The target was a lipocalin-like domain-containing protein from Cytophagales.

Target sequence: MKTFSFFRASLLVMIAAATLTACKQNGDPQPESSDLAARVVGQYTYASLTTGGKTYPADETSLKGGVTVTRQSETSVTMQFNIRSTATNQAFLDGSATGITLSEAGNGEVDFVHEGETVAKGGKNKLVINGVDDNDEEFTITLKK

Starting antibody Fv, numbered sequentially along each chain: VH: QVQLQESGAEVMKPGASVKISCKATGYSLKKSEMEWVKQRPGHGLEWIGEINLKKGLIYYNEKFKGKATFTADTSSNTAYMQLSSLTSEDSAVYYCARLGGKNFYWGQGTTLTVSS VL: DIELTQSPATLSVTPGDSVSLSCRASQSVSNNLHWYQQKSHESPRLLIKYANTLESGIPSRFSGSGSGTDFTLSINSVETEDFGMYFCQQTNIVPLTFGGGTKLEIK

All structures and binding outcomes here were computed, and none was measured experimentally.

## Mutant 1

The replacements were heavy-chain K55Y + light-chain N32Y + light-chain N92K. Lys55 had bonded to target Thr51 and formed salt bridges with Asp133 and Glu137, Asn32 had grazed target Gly53, and Asn92 had paired backbones with target Thr55.

The combination was predicted to be neutral. Tyr55 hydrogen-bonded to target Thr51 and Asp133 and packed against Phe92, Tyr32 rested on Gly53, and Lys92 kept the backbone pairing. Added packing may have offset the lost charge pairs.

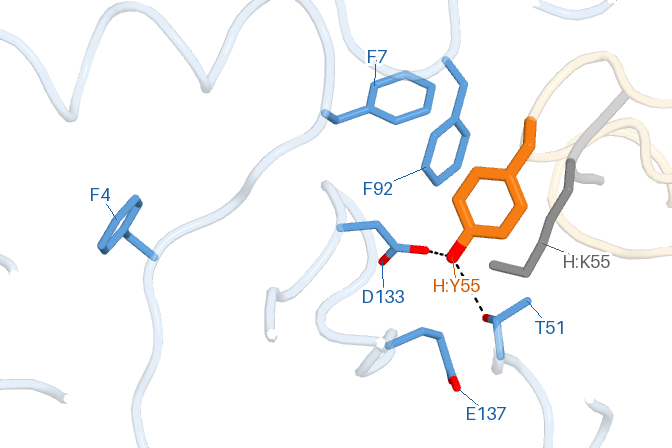
Heavy-chain K55Y near target Thr51, Phe92, Asp133 and Glu137, with the old side chain gray, the new one orange and target residues blue. The close-ups each come from a single predicted structure, whose polar contacts are dashed; the text counts only contacts that most of the models share.

## Mutant 2

Heavy-chain K55Q + heavy-chain I58F + light-chain I93Q altered the same lysine and two isoleucines. Ile58 had brushed target Ser62, while Ile93 had lain against Thr55 and Pro57.

No change in affinity was expected. Gln55 retained only a hydrogen bond to target Asp133, Phe58 stayed peripheral, and Gln93 packed as isoleucine had. The charge at position 55 seemed dispensable in this combination.

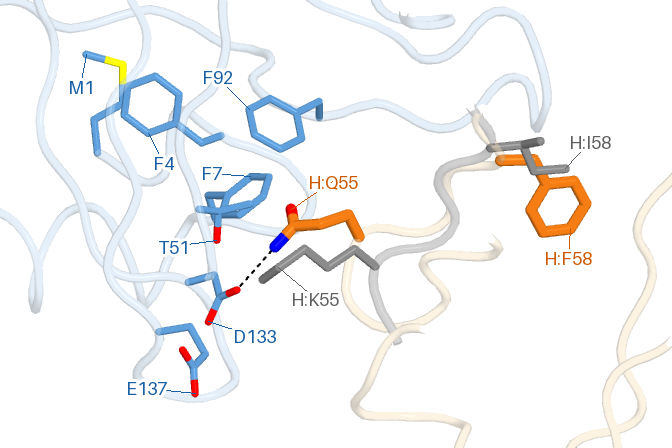
Heavy-chain K55Q + I58F with target Thr51, Phe92, Asp133 and Glu137.

## Mutant 3

Heavy-chain L53P + K55F + L99M came next. Leu53 had lacked a stable contact, Lys55 had reached the target's two acids, and the Leu99 backbone had bonded to target Lys54.

The mutant performed on a par with the template in silico. Its placement on the target was too uncertain to explain the tie.

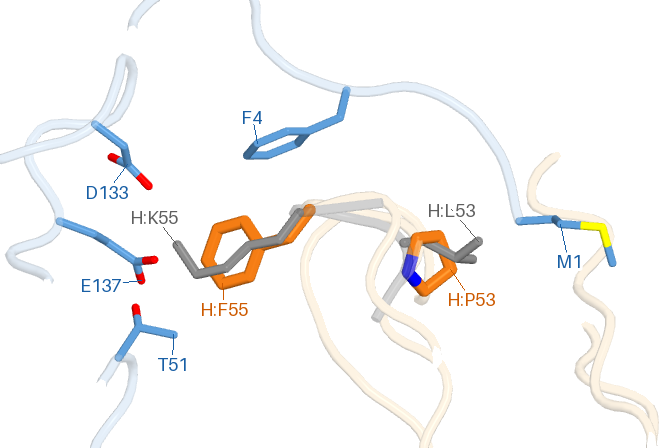
Heavy-chain K55F + L53P, overlaid on the template's pose, near target Thr51, Asp133 and Glu137.

## Mutant 4

Heavy-chain G56Y enlarged a CDR-H2 glycine that had only skimmed target Ser85 and Thr88.

This was predicted to be neutral, and the starting design remained the template. Tyr56 packed against target Gln90, and its backbone bonded to Ser62 and Ser85. A ring evidently fitted here without helping on its own.

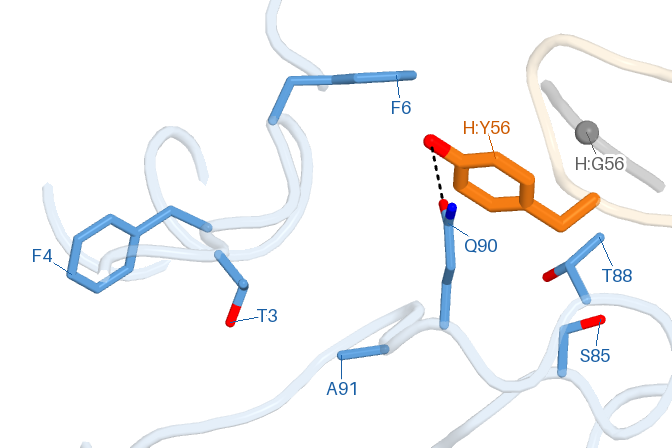
Heavy-chain G56Y beside target Ser85, Thr88, Gln90 and Ala91.

## Mutant 5

This mutant carried heavy-chain E50R + light-chain N92Y + light-chain V94R. Glu50 had formed a salt bridge with target Lys54 and a hydrogen bond with Tyr56. Asn92 and Val94 had both paired backbones with target Thr55.

It underperformed in silico, and no reliable binding geometry emerged. Two arginines near target Lys54 could have introduced repulsion and crowding, although neither was tested alone.

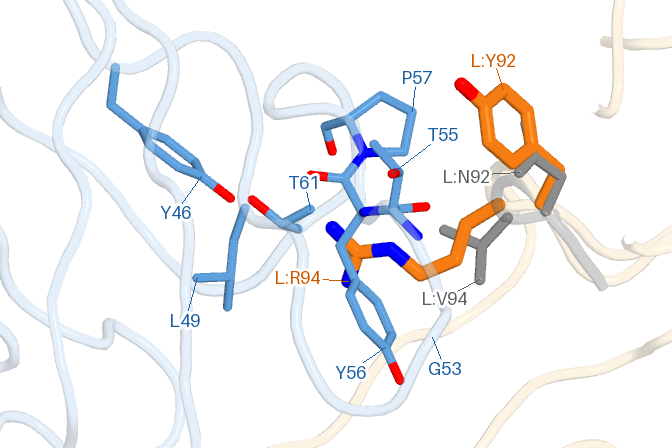
Light-chain V94R + N92Y, overlaid on the template's pose, near target Thr55, Tyr56 and Pro57.

## Mutant 6

In heavy-chain E35Y + heavy-chain K55R + light-chain V94F, all three side chains grew. Glu35 had paired with target Lys54, Lys55 with Asp133 and Glu137, and Val94 had leaned on target Tyr56.

The set was expected to reduce affinity, and its docking was again uncertain. Trading an acid for bulk around target Lys54 was one possible cause.

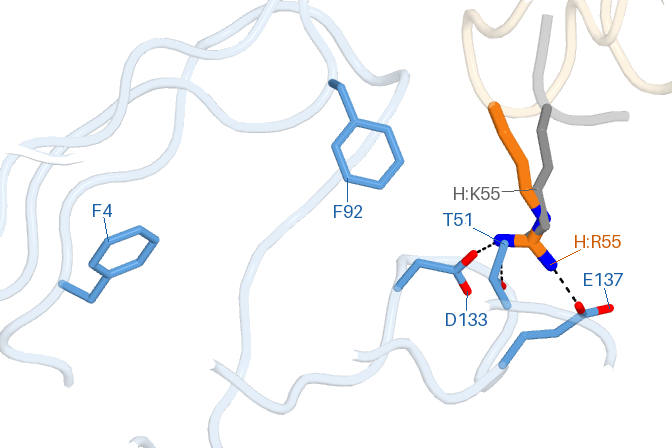
Heavy-chain K55R near target Thr51, Phe92, Asp133 and Glu137.

## Mutant 7

Heavy-chain G101L added a side chain to a CDR-H3 position with no consistent target contact.

The replacement was predicted to be beneficial and became part of the template. Leu101 packed against target Gly52, whose lack of a side chain probably let it cover the loop backbone closely. The gain came despite heavy-chain Glu33 and Glu35 losing their salt bridges to target Lys54.

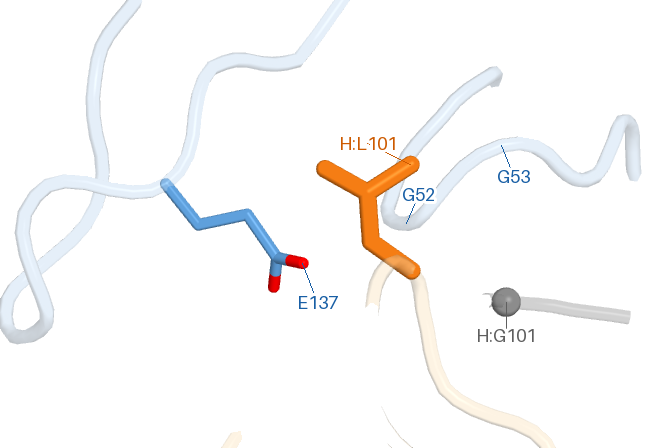
Heavy-chain G101L beside target Gly52, Gly53 and Glu137.

## Mutant 8

Heavy-chain E50S + K54H + G56Y reworked CDR-H2. Glu50 had engaged target Lys54 and Tyr56, heavy-chain Lys54 had paired with target Glu137, and the Gly56 backbone had bonded to Ser85.

The mutant outperformed the template in silico and succeeded it. In a shifted pose, Ser50 kept the bond to target Tyr56, and His54 packed against Phe4, Asp133 and Asp134. Heavy-chain Tyr56 lay on target Gln90 and Ala91 and bonded to Lys2 and Ser62. Heavy-chain Glu33 and Glu35 regained their salt bridges. Since G56Y alone had been neutral earlier, the gain probably depended on its partners or the new background.

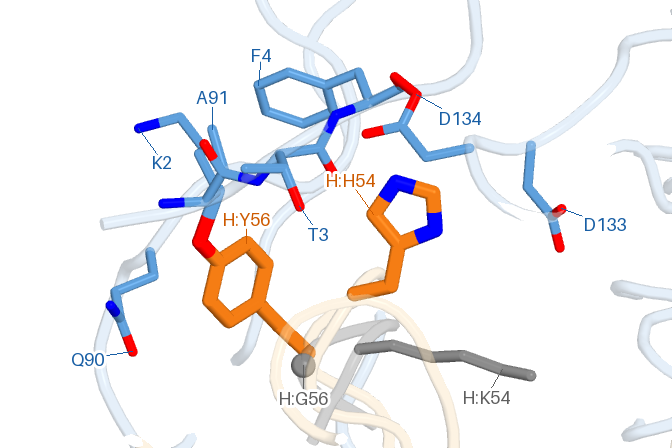
Heavy-chain G56Y + K54H with target Lys2, Phe4, Gln90, Ala91, Asp133 and Asp134.

## Mutant 9

Heavy-chain K31S + H54K + L57A changed three packing residues. Lys31 had touched target Asp134, His54 had covered Phe4, Asp133 and Asp134, and Leu57 had nestled among target Tyr56, Thr61 and Leu63.

The result was markedly inferior by the score. The antibody adopted a different pose, with Ser31 out of contact and heavy-chain Lys54 and Ala57 scarcely reaching the target. Losing the leucine's hydrophobic anchor along with the histidine's packing plausibly unseated the loop.

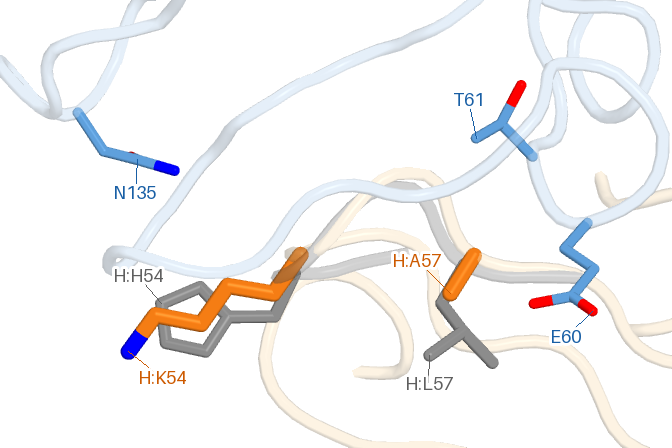
Heavy-chain L57A + H54K near target Glu60, Thr61 and Asn135, with the old binder overlaid on the new pose.

## Mutant 10

Light-chain I93V shortened the CDR-L3 residue lying against target Thr55 and Pro57.

Predicted affinity was essentially unchanged. Val93 kept Thr55 but lost Pro57, suggesting that the proline contact contributed little.

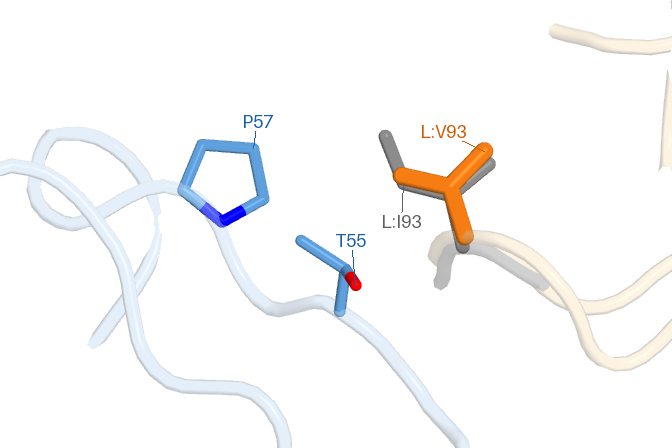
Light-chain I93V beside target Thr55 and Pro57.

## Mutant 11

Heavy-chain S50E + H54K + L99M restored two starting residues and swapped one in CDR-H3. Ser50 had bonded to target Tyr56, His54 had packed by Asp133 and Asp134, and the Leu99 backbone had bonded to target Lys54.

These replacements were predicted to be deleterious. Glu50 paired with target Lys54 again while heavy-chain Glu33 let go, heavy-chain Lys54 paired with target Asp133 and Glu137, and Met99 preserved the backbone bond. The new salt bridges may not have repaid the cost of stripping water from charged groups, though a methionine effect remained possible.

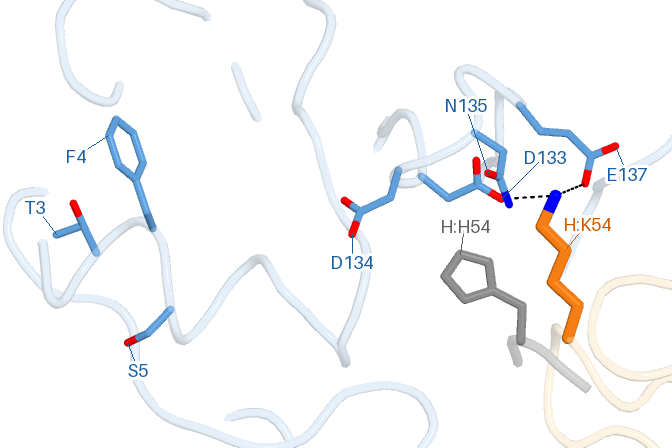
Heavy-chain H54K near target Phe4, Asp133, Asp134 and Glu137.

## Mutant 12

The replacements were heavy-chain K30E + I58T + R98N. Lys30 had made no lasting contact, the Ile58 backbone had bonded to target Ser62, and Arg98 had formed a salt bridge with Glu137.

Superior by the score, this mutant became the template. Thr58 made an additional backbone bond with target Ser62, and neighboring Leu57 reached target Leu49, while Glu30 and Asn98 had no steady partners. Closer seating of CDR-H2 may have outweighed the lost salt bridge, but no single replacement could be credited.

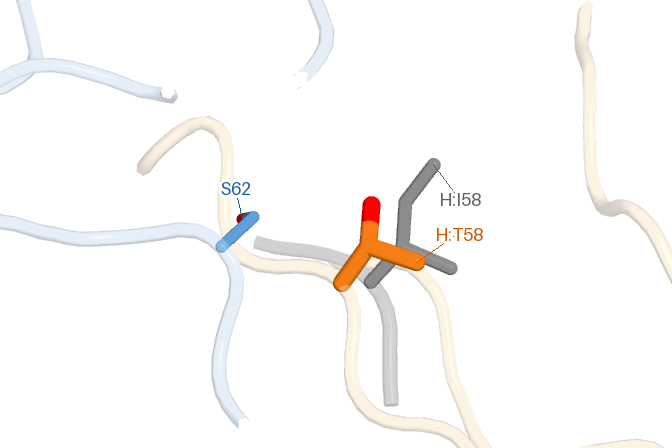
Heavy-chain I58T beside target Ser62.

## Mutant 13

Heavy-chain Y56W enlarged the ring that had rested on target Gln90 and Ala91.

The swap was predicted to be neutral and was not retained. Trp56 kept Gln90 and the backbone bond to target Ser62 but lost Ala91, so the larger ring apparently found no extra useful surface.

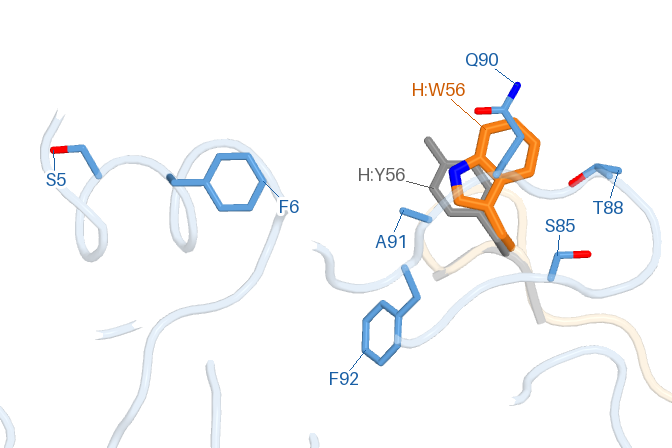
Heavy-chain Y56W near target Ser85, Gln90, Ala91 and Phe92.

## Mutant 14

Heavy-chain E30M + Y56L + T58Q altered the uncontacted Glu30, the Tyr56 ring on target Gln90 and Ala91, and Thr58, which had paired backbones with Ser62.

The mutant underperformed in silico. Met30 remained unengaged, Leu56 packed against target Ser85, Gln90 and Phe92, and Gln58 kept only one bond to Ser62. Weaker backbone pairing or the missing ring could have been responsible.

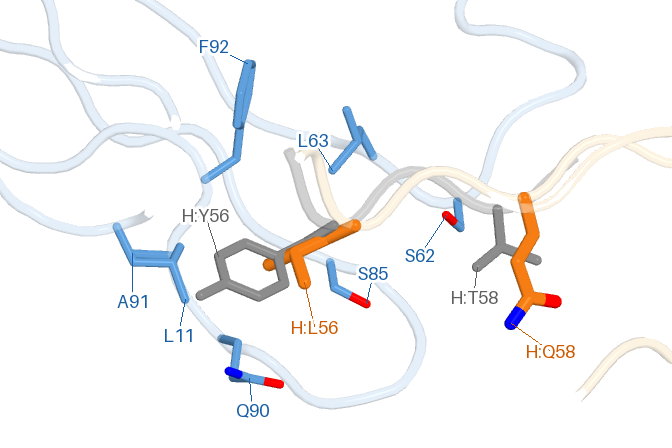
Heavy-chain Y56L + T58Q with target Ser62, Ser85, Gln90, Ala91 and Phe92.

## Mutant 15

Heavy-chain E33L + heavy-chain L99Y + light-chain L96D changed three partners of target Lys54. Glu33 had supplied a salt bridge, Leu99 a backbone hydrogen bond, and Leu96 nonpolar packing.

Affinity was expected to fall. Asp96 formed a new salt bridge, but Leu33 lost contact and Tyr99 only grazed the lysine. Heavy-chain Ser50, Leu57 and Leu101 also lost contacts. Moving the acid apparently could not reproduce the original pocket.

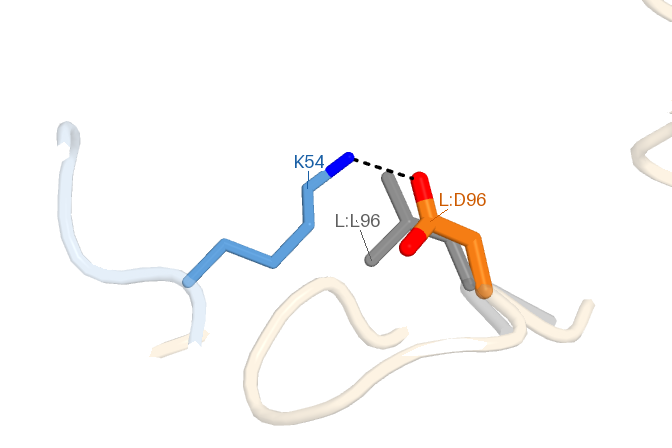
Light-chain L96D beside target Lys54.

## What the predictions favored

The best design was mutant 12, carrying heavy-chain K30E + E50S + K54H + G56Y + I58T + R98N + G101L and an unchanged light chain. It was far superior to the start by the score, with moderate confidence in its modelled interface.

Final sequence: VH: QVQLQESGAEVMKPGASVKISCKATGYSLEKSEMEWVKQRPGHGLEWIGSINLHKYLTYYNEKFKGKATFTADTSSNTAYMQLSSLTSEDSAVYYCANLGLKNFYWGQGTTLTVSS VL: DIELTQSPATLSVTPGDSVSLSCRASQSVSNNLHWYQQKSHESPRLLIKYANTLESGIPSRFSGSGSGTDFTLSINSVETEDFGMYFCQQTNIVPLTFGGGTKLEIK

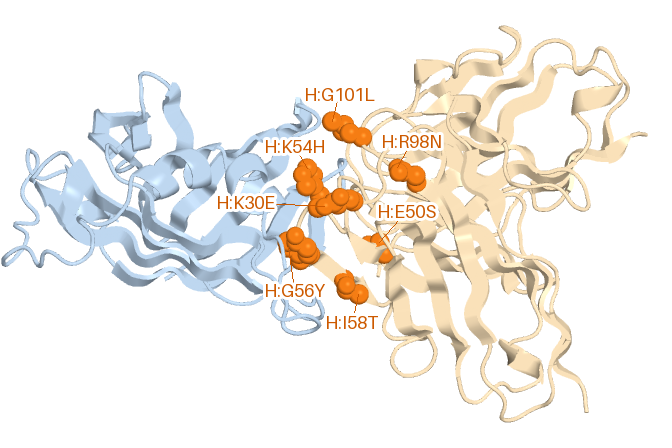
The final complex, with the target pale blue, the binder pale orange and side chains differing from the start as orange spheres.

The predictions favored enclosing target Lys54 with an acid at heavy-chain 33, the backbone of heavy-chain Leu99 and a nonpolar side chain at light-chain 96. Light-chain Asn92 and Val94 paired backbones with target Thr55, while position 93 tolerated valine or glutamine. Leucine at heavy-chain 101, covering target Gly52, was the only gain traced to one replacement.

In heavy-chain CDR-H2, the favored combination was a small hydroxyl at 50 for target Tyr56, histidine at 54 against Asp133 and Asp134, and leucine at 57 among target Leu49, Tyr56 and Leu63. Position 56 accepted either tyrosine or tryptophan by target Gln90, Thr58 paired with Ser62, and Tyr59 packed on Thr61. Heavy-chain Lys55 met target Thr51 and Asp133, but seemed replaceable.

The combinations to avoid put bulk or positive charge around target Lys54, shrank heavy-chain Leu57, or returned lysine to heavy-chain 54, although none of these changes was isolated. Overall, the predictions favored close packing and backbone hydrogen bonds over additional salt bridges.